Biochemist: The target is a bacterial Fido domain-containing protein: MDKALILALYEDVVAASGGVFGVRDEGLLESALARPLNRFLYEGVDDLLELAATYAVGVARNHPFVDGNKRVAFIALGQFLLDNRVILTASDEEATAMMLSVATGAMDIAMLAEWLRLKSVAL

The starting nanobody, numbered sequentially along its chain, is: EVQLVESGGGVVQPGRSLRLSCAASGFTLSDYIMHWVRQAPGKGLEWIGNIRRRGIIIYNPSLKSLVTISRDDSTNTLYLQMNSLRAEDTAIYYCARGGPFSMFVINPDQAEYWGKGTLVTVSS

The two are predicted to dock like this:
Amino acid sequence: MDKALILALYEDVVAASGGVFGVRDEGLLESALARPLNRFLYEGVDDLLELAATYAVGVARNHPFVDGNKRVAFIALGQFLLDNRVILTASDEEATAMMLSVATGAMDIAMLAEWLRLKSVAL
Amino acid sequence: EVQLVESGGGVVQPGRSLRLSCAASGFTLSDYIMHWVRQAPGKGLEWIGNIRRRGIIIYNPSLKSLVTISRDDSTNTLYLQMNSLRAEDTAIYYCARGGPFSMFVINPDQAEYWGKGTLVTVSS
């Protein structure tokens, strides 16, 4: 996924919420964005939903931004799926609750991937 | 009062182009995420794309080569340009205002406000 697109979507999220715009840790952002490709290439993960969940968990837990990490994590997840012709059916409220569970550690990558199977449809 | 009024629909021949308009009142388009959505007869909603506050445009990948979304802030009007129309593009076309973090719209409850729609019929 393109870092420039994620940053543009992050700017949109901050504008909506009035939070503080900023990348807190560039290295943690790069790490979160690189992990899905590394899992695909070196760990044998080829499940689209698990790779999408890897993006979301990485951003939510690495906390690379000053504000809006959970919302950006969800936006990155949705955009990755959309690029692969999958669309989320979850409401904003459902997504917010799910991303909070990810950030607190209550939901891991595998659990999020299963949630996505229930909350997405193929285009 | 928030209002969205679509126009520009009608009967067109396959292969032709059509531009739809969505006139917004009661709010400034550039402060919100705006979507185009369509519903073919007997089908569910199909998300076409959106234009975000800063002008970023995101399309449904299945429609990306056929449509162009634009916004004229001076007239507070949203546009959908459709090219190479096919019979399967026959639908009611809606503009919709998304919530603060809206990404796409495929259910009625995923948008805050909806227009009445404008019918496009592509007839061979």

Every structure and binding outcome here comes from computation rather than experiment.

What does Arg53Asn do in the binder's CDR2?

Structural biologist: Arg53 forms a salt bridge with target Asp12, hydrogen-bonds to its backbone and rests against Ala16. Predicted binding is essentially unchanged, so the starting design remains the parent sequence. Asparagine only grazes those two residues, which suggests that this salt bridge is dispensable here.

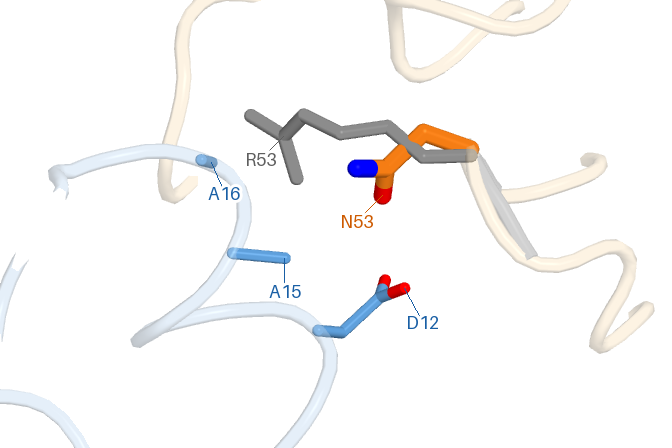
Arg53Asn beside target Asp12, Ala15 and Ala16, with the old side chain gray, the new one orange and target residues blue. Throughout, dashed lines are the polar contacts of just the one model drawn; the text counts only contacts that most of the models share.

Biochemist: What about Met103Arg in CDR3?

Structural biologist: Met103 lies against Ile75 and Gln79 on a target helix. The mutant is predicted to bind more weakly. No reliable pose emerges, but a charged group probably suits this partly nonpolar surface less well than methionine does.

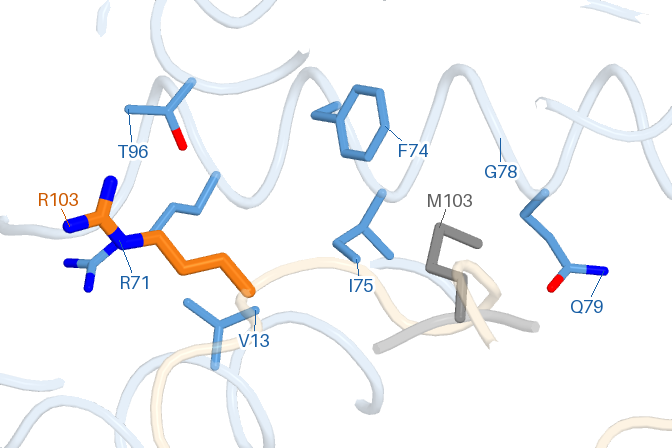
Met103Arg overlaid on the parent pose, near target Phe74, Ile75 and Gln79.

Biochemist: And Ile106Tyr, further along that loop?

Structural biologist: Ile106 touches target Ile87 and Thr89. Predicted binding is improved, and this becomes the parent sequence. Tyrosine contacts target Leu82, Ile87 and Leu88 and hydrogen-bonds to the Leu88 backbone, while binder Val105 gains contact with target Leu9. The likely advantage is a ring that covers nonpolar side chains while delivering a hydroxyl to the strand's backbone.

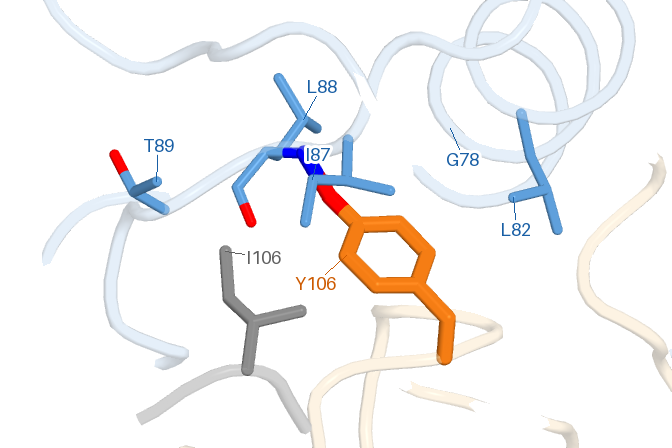
Ile106Tyr near target Leu82, Ile87 and Leu88, with the old binder overlaid on the new pose.

Biochemist: How does Arg52Phe fare in CDR2?

Structural biologist: Arg52 sits against target Asp12 in a salt bridge. Predicted binding is about the same, so the parent sequence stays. Phenylalanine meets target Leu9 and Asp12, and the pose shifts. Binder Arg53 gains contacts with Asp12, while binder Ile56, Phe101 and Met103 each give up some contact. The gains and losses may simply cancel.

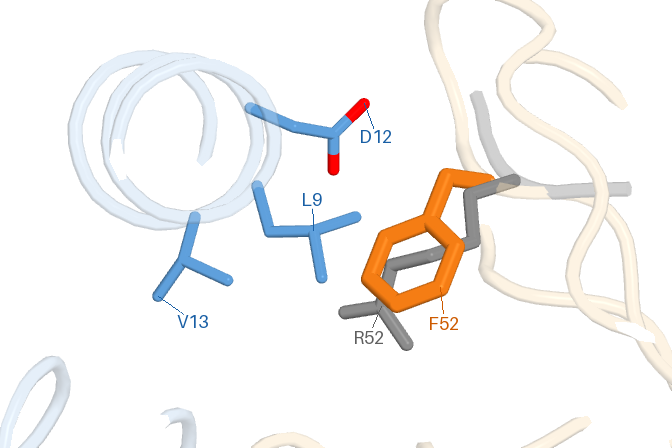
Arg52Phe beside target Leu9, Asp12 and Val13.

Biochemist: What happens with Val105Ser + Tyr106Arg?

Structural biologist: Val105 touches target Leu9, and Tyr106 engages target Leu82, Ile87 and Leu88. This mutant is predicted to bind far more weakly and cannot be placed with confidence. Putting polar and charged side chains against hydrophobic patches is a plausible cause, though the two effects cannot be separated.

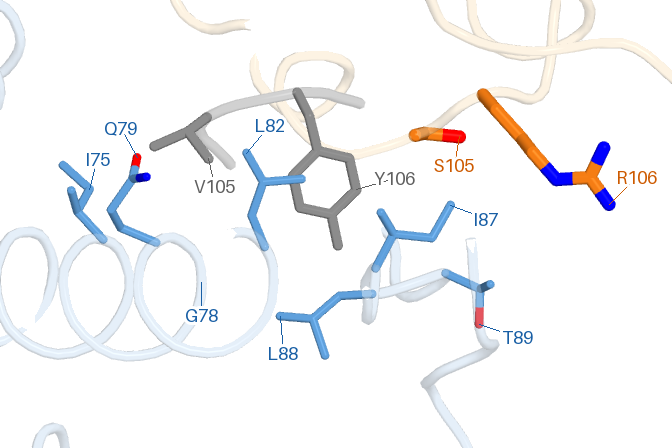
Val105Ser + Tyr106Arg overlaid on the parent pose, near target Leu82, Ile87 and Leu88.

Biochemist: And Arg54Ala + Tyr106Leu?

Structural biologist: Arg54, in CDR2, contacts target Glu11 and Asp12, with a backbone hydrogen bond to the latter. Tyr106 has its bond to target Leu88. The pair underperforms in silico. In a shifted pose, alanine scarcely reaches Asp12, and leucine keeps only target Ile87. Leucine's side chain cannot hydrogen-bond, which may matter, but shortening residue 54 could also contribute.

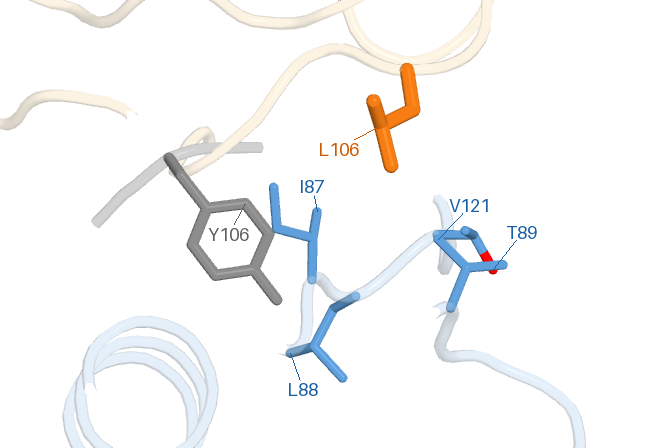
Tyr106Leu near target Ile87, Leu88 and Thr89, with the old binder overlaid on the new pose.

Biochemist: What about Ile56Val + Tyr106Ile?

Structural biologist: Ile56, in CDR2, touches target Ala8, Leu9 and Asp12, while Tyr106 spans target Leu82, Ile87 and Leu88. Predicted binding is reduced. Valine retains only Ala8, and isoleucine only Ile87. Undoing the earlier tyrosine substitution probably explains at least part of the loss, leaving valine's share uncertain.

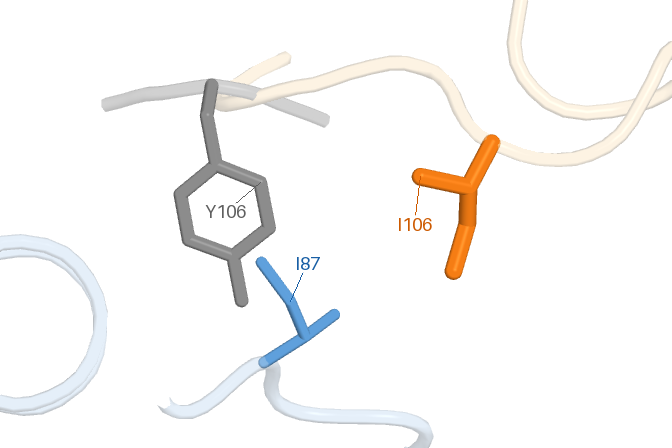
Tyr106Ile near target Ile87, with the old binder overlaid on the new pose.

Biochemist: What does Tyr106Phe do alone?

Structural biologist: It removes just the hydroxyl, which bonds to the backbone of target Leu88. That is predicted to impair binding, so Tyr106 stays. Phenylalanine merely brushes target Ile87 and Leu88, and neighbouring binder residues lose contact with target Asp92 and Leu9. The hydroxyl seems to help seat the loop in a way the ring alone cannot.

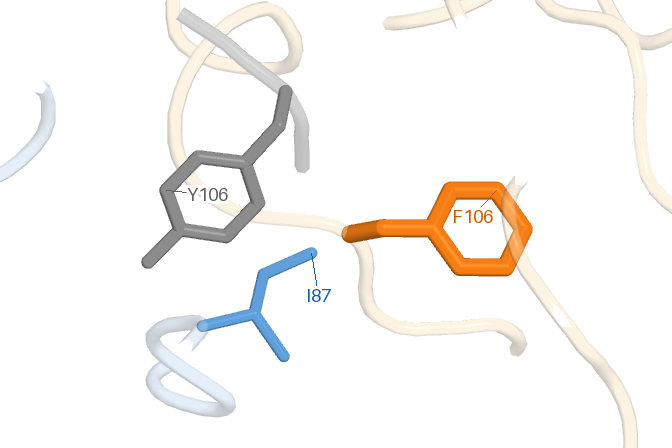
Tyr106Phe near target Ile87, with the old binder overlaid on the new pose.

Biochemist: And Val105Asn, next door?

Structural biologist: Val105 leans on target Leu9. Predicted binding is roughly unchanged, and valine is kept. Asparagine finds no lasting partner, binder Asn107 gains target Ile87, and binder Met103 loses target Ala95 and Thr96. The Leu9 contact appears expendable. The hydrogen bond from binder Tyr106 also disappears, so that bond may not be tyrosine's whole value.

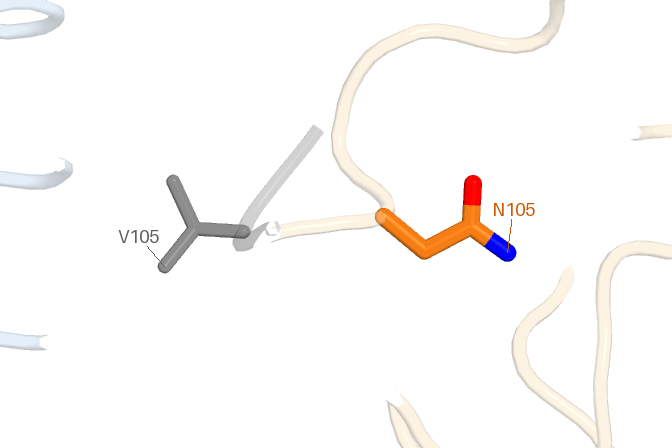
Val105Asn with the old binder overlaid on the new pose and no target residue close enough to draw.

Biochemist: How about Gln110Asp in CDR3?

Structural biologist: Gln110 only skims target Ser91 and Asp92. The mutant is predicted to bind more tightly and becomes the parent sequence. Aspartate makes no stable target contact, so its own contacts don't explain this. The effect may be indirect, since binder Val105 now settles against target Gly78, Gln79 and Leu82, although hydrogen bonds are lost elsewhere.

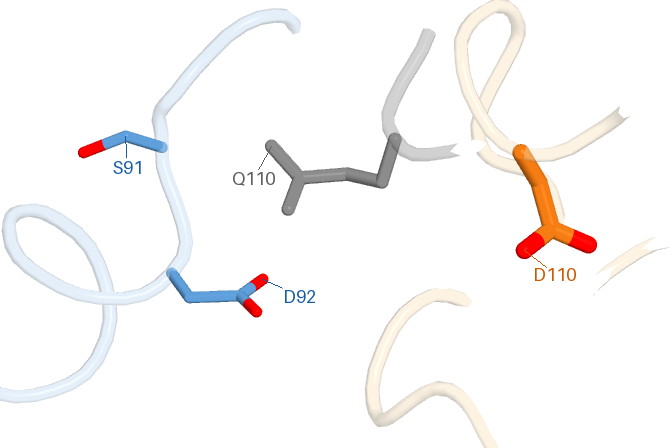
Gln110Asp beside target Ser91 and Asp92.

Biochemist: What does Arg52Phe do in this background?

Structural biologist: Arg52 still forms its salt bridge with target Asp12. This time predicted binding is reduced. Phenylalanine again meets target Leu9 and Asp12 in a shifted pose, but now binder Met103 loses target Phe74. The cost of that shift may depend on how CDR3 is seated.

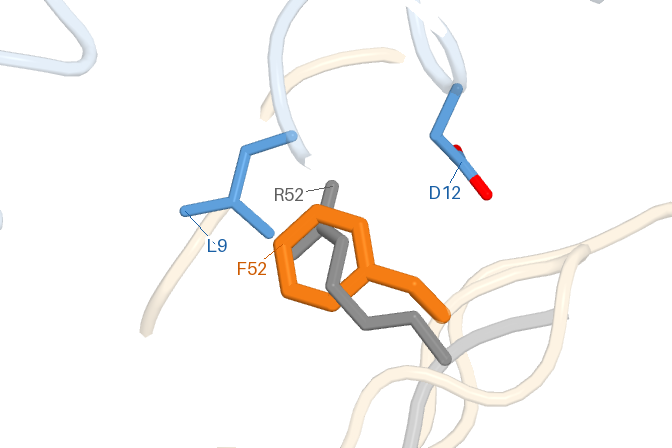
Arg52Phe beside target Leu9 and Asp12.

Biochemist: And Val105Ala?

Structural biologist: Val105 now rests on target Gly78, Gln79 and Leu82. The mutant underperforms in silico. Alanine makes no persistent contact, probably because it is too short to reach that helix. The position tolerates asparagine in the earlier background, where valine lacks these contacts, so its importance seems to depend on context.

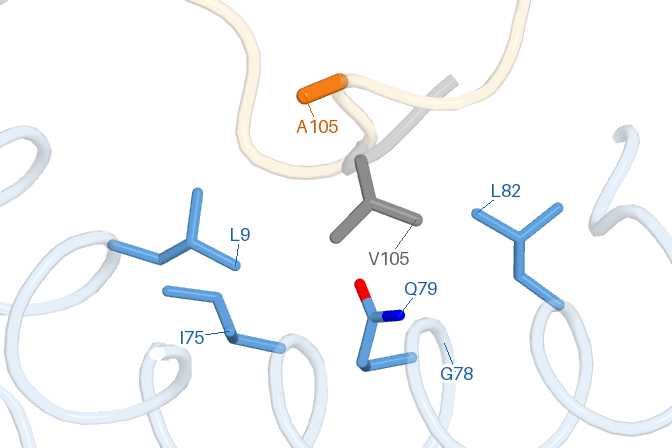
Val105Ala near target Gly78, Gln79 and Leu82.

Biochemist: What about Arg52Leu + Ser102Gly?

Structural biologist: Arg52 pairs with target Asp12, while Ser102 in CDR3 has no consistent partner. Predicted binding is greatly reduced, with no trustworthy pose. Leucine cannot make the salt bridge, and glycine may loosen the loop. Either or both could be responsible.

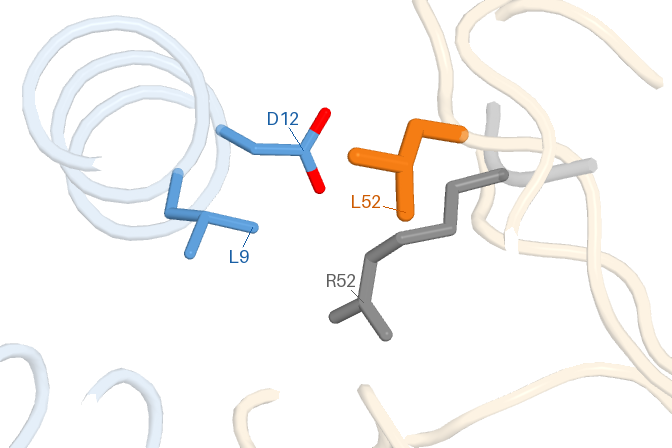
Arg52Leu beside target Leu9 and Asp12.

Biochemist: And Arg52Trp + Ile56Val?

Structural biologist: Arg52 has that same salt bridge, and Ile56 touches target Ala8, Leu9 and Asp12. The mutant outperforms the parent sequence in silico, and both substitutions are carried forward. Tryptophan spans target Leu9, Asp12 and Ile75, while valine keeps Leu9. The pose shifts, and binder Arg53 gains a backbone hydrogen bond to Asp12. The large ring reaches Ile75, as phenylalanine does not, which may repay the lost salt bridge, but neither substitution can be credited alone.

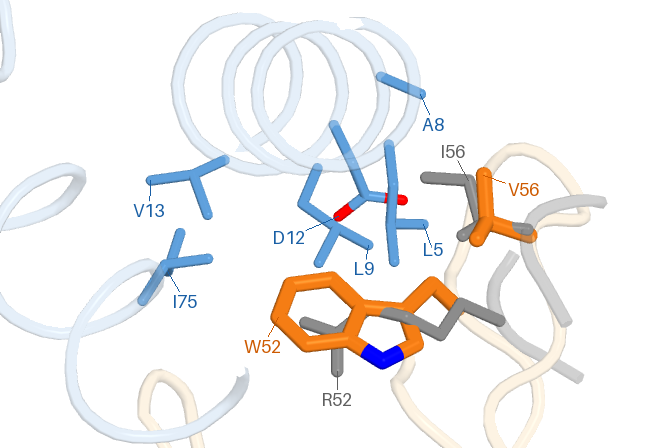
Arg52Trp + Ile56Val near target Ala8, Leu9, Asp12 and Ile75.

Biochemist: How does Arg53Lys + Tyr59Phe fare?

Structural biologist: Arg53 contacts target Ala16 and holds Asp12 through a salt bridge and a backbone hydrogen bond. Tyr59, also in CDR2, grazes target Leu82. The pair is predicted to impair binding. Lysine and phenylalanine preserve all those interactions, so the contacts offer no explanation.

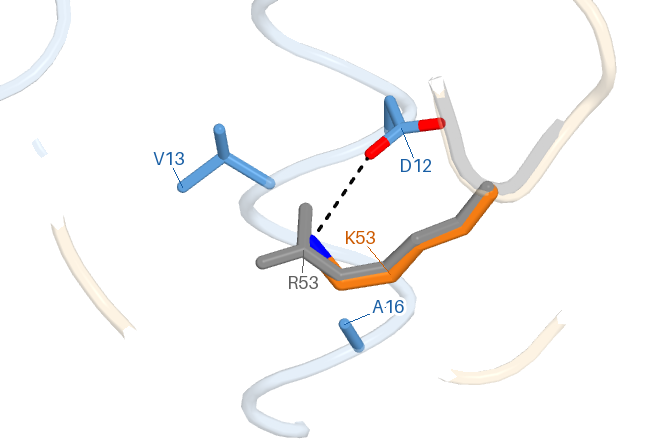
Arg53Lys beside target Asp12, Val13 and Ala16.

Biochemist: What does Ser102Ala do?

Structural biologist: Ser102 now lightly touches target Asp92. Predicted binding is effectively unchanged, and serine stays. Alanine makes a backbone hydrogen bond to Asp92, which needs no side-chain hydroxyl, so that group probably adds little here.

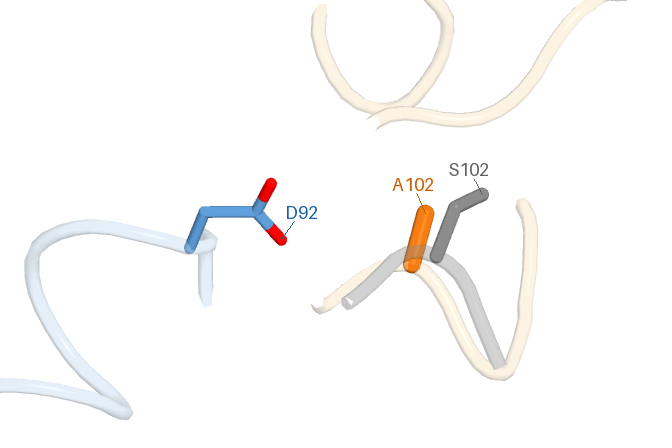
Ser102Ala beside target Asp92.

Biochemist: What about Arg54Glu + Phe104Leu?

Structural biologist: Arg54 contacts target Glu11 and Asp12, forming a salt bridge with Glu11. Phe104, in CDR3, nestles among target Gly78, Leu82, Ile87 and Leu88. The mutant is predicted to bind much more weakly and has no dependable pose. The acidic pair could repel glutamate, and leucine may underfill the hydrophobic site.

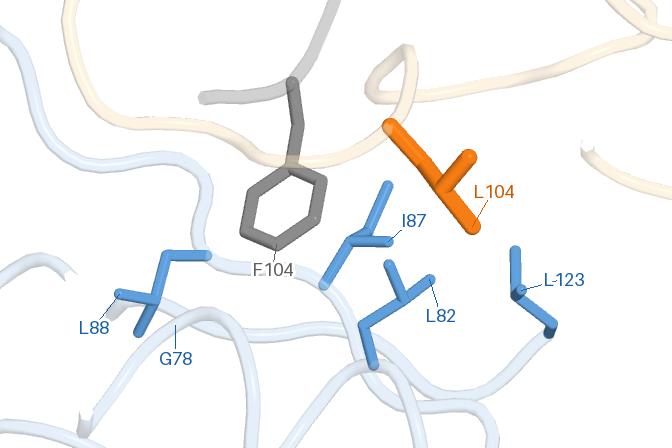
Phe104Leu near target Gly78, Leu82, Ile87, Leu88 and Leu123.

Biochemist: And Ile58Asp + Phe104Leu?

Structural biologist: Ile58, in CDR2, lies against target Leu5, and Phe104 fills the site just described. Predicted binding is sharply reduced. Aspartate trades Leu5 for a hydrogen bond to target Gln79, and leucine hardly reaches target Leu82, Ile87 and Leu88. Both mutants containing Phe104Leu suggest that the ring matters, but each also introduces a negative charge, so neither isolates it.

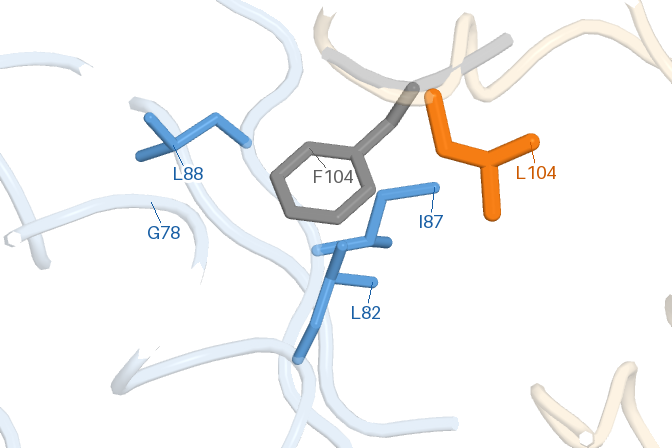
Phe104Leu near target Gly78, Leu82, Ile87 and Leu88.

Biochemist: Which design comes out best overall?

Structural biologist: The one carrying Arg52Trp + Ile56Val + Ile106Tyr + Gln110Asp. It is predicted to bind far more tightly than the starting nanobody, with moderate confidence in the modelled interface.

Its sequence is: EVQLVESGGGVVQPGRSLRLSCAASGFTLSDYIMHWVRQAPGKGLEWIGNIWRRGVIIYNPSLKSLVTISRDDSTNTLYLQMNSLRAEDTAIYYCARGGPFSMFVYNPDDAEYWGKGTLVTVSS

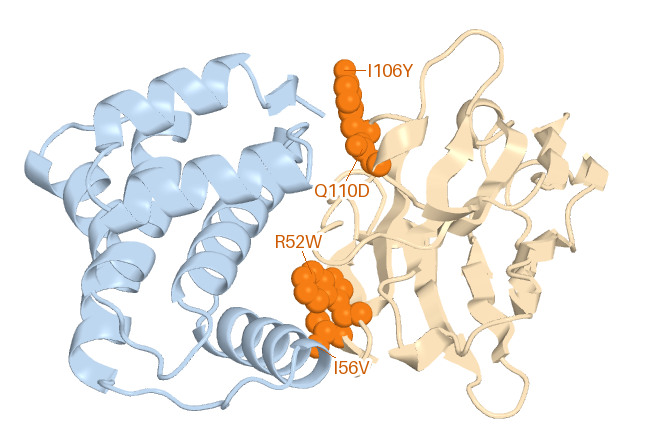
The whole final complex, with the target pale blue, the binder pale orange and side chains that differ from the start as orange spheres.

Biochemist: So what does this target want from a binder?

Structural biologist: The predictions favor broad hydrophobic coverage, with positive charge beside the target's acidic Glu11 and Asp12. In the binder's CDR2, Arg53 and Arg54 supply that charge, although the Arg53 salt bridge looks dispensable in the starting design. They also favor a large ring, Trp52, reaching target Leu9 and Ile75, accompanied by nonpolar Val56 and Ile58 against target Leu9 and Leu5.

In the binder's CDR3, Phe101 and Met103 cover the helix around target Phe74, and Phe104 fills the site by target Leu82, Ile87 and Leu88. Valine is preferred to alanine at 105. Tyrosine is preferred to isoleucine or phenylalanine at 106, though in the final model it rests on target Thr89 and Val121 without its earlier hydrogen bond. Asp110 seems to help indirectly. From the framework, Trp47, Pro61 and Ser62 add contacts around target Leu82 and Arg85.

The predictions argue against arginine at binder position 103 and, from paired substitutions only, against arginine at 106, acidic residues at 54 or 58, and leucine at 52 or 104. They also favor rechecking a tolerated substitution whenever the parent sequence changes, since the same side chain can be neutral in one background and costly in another.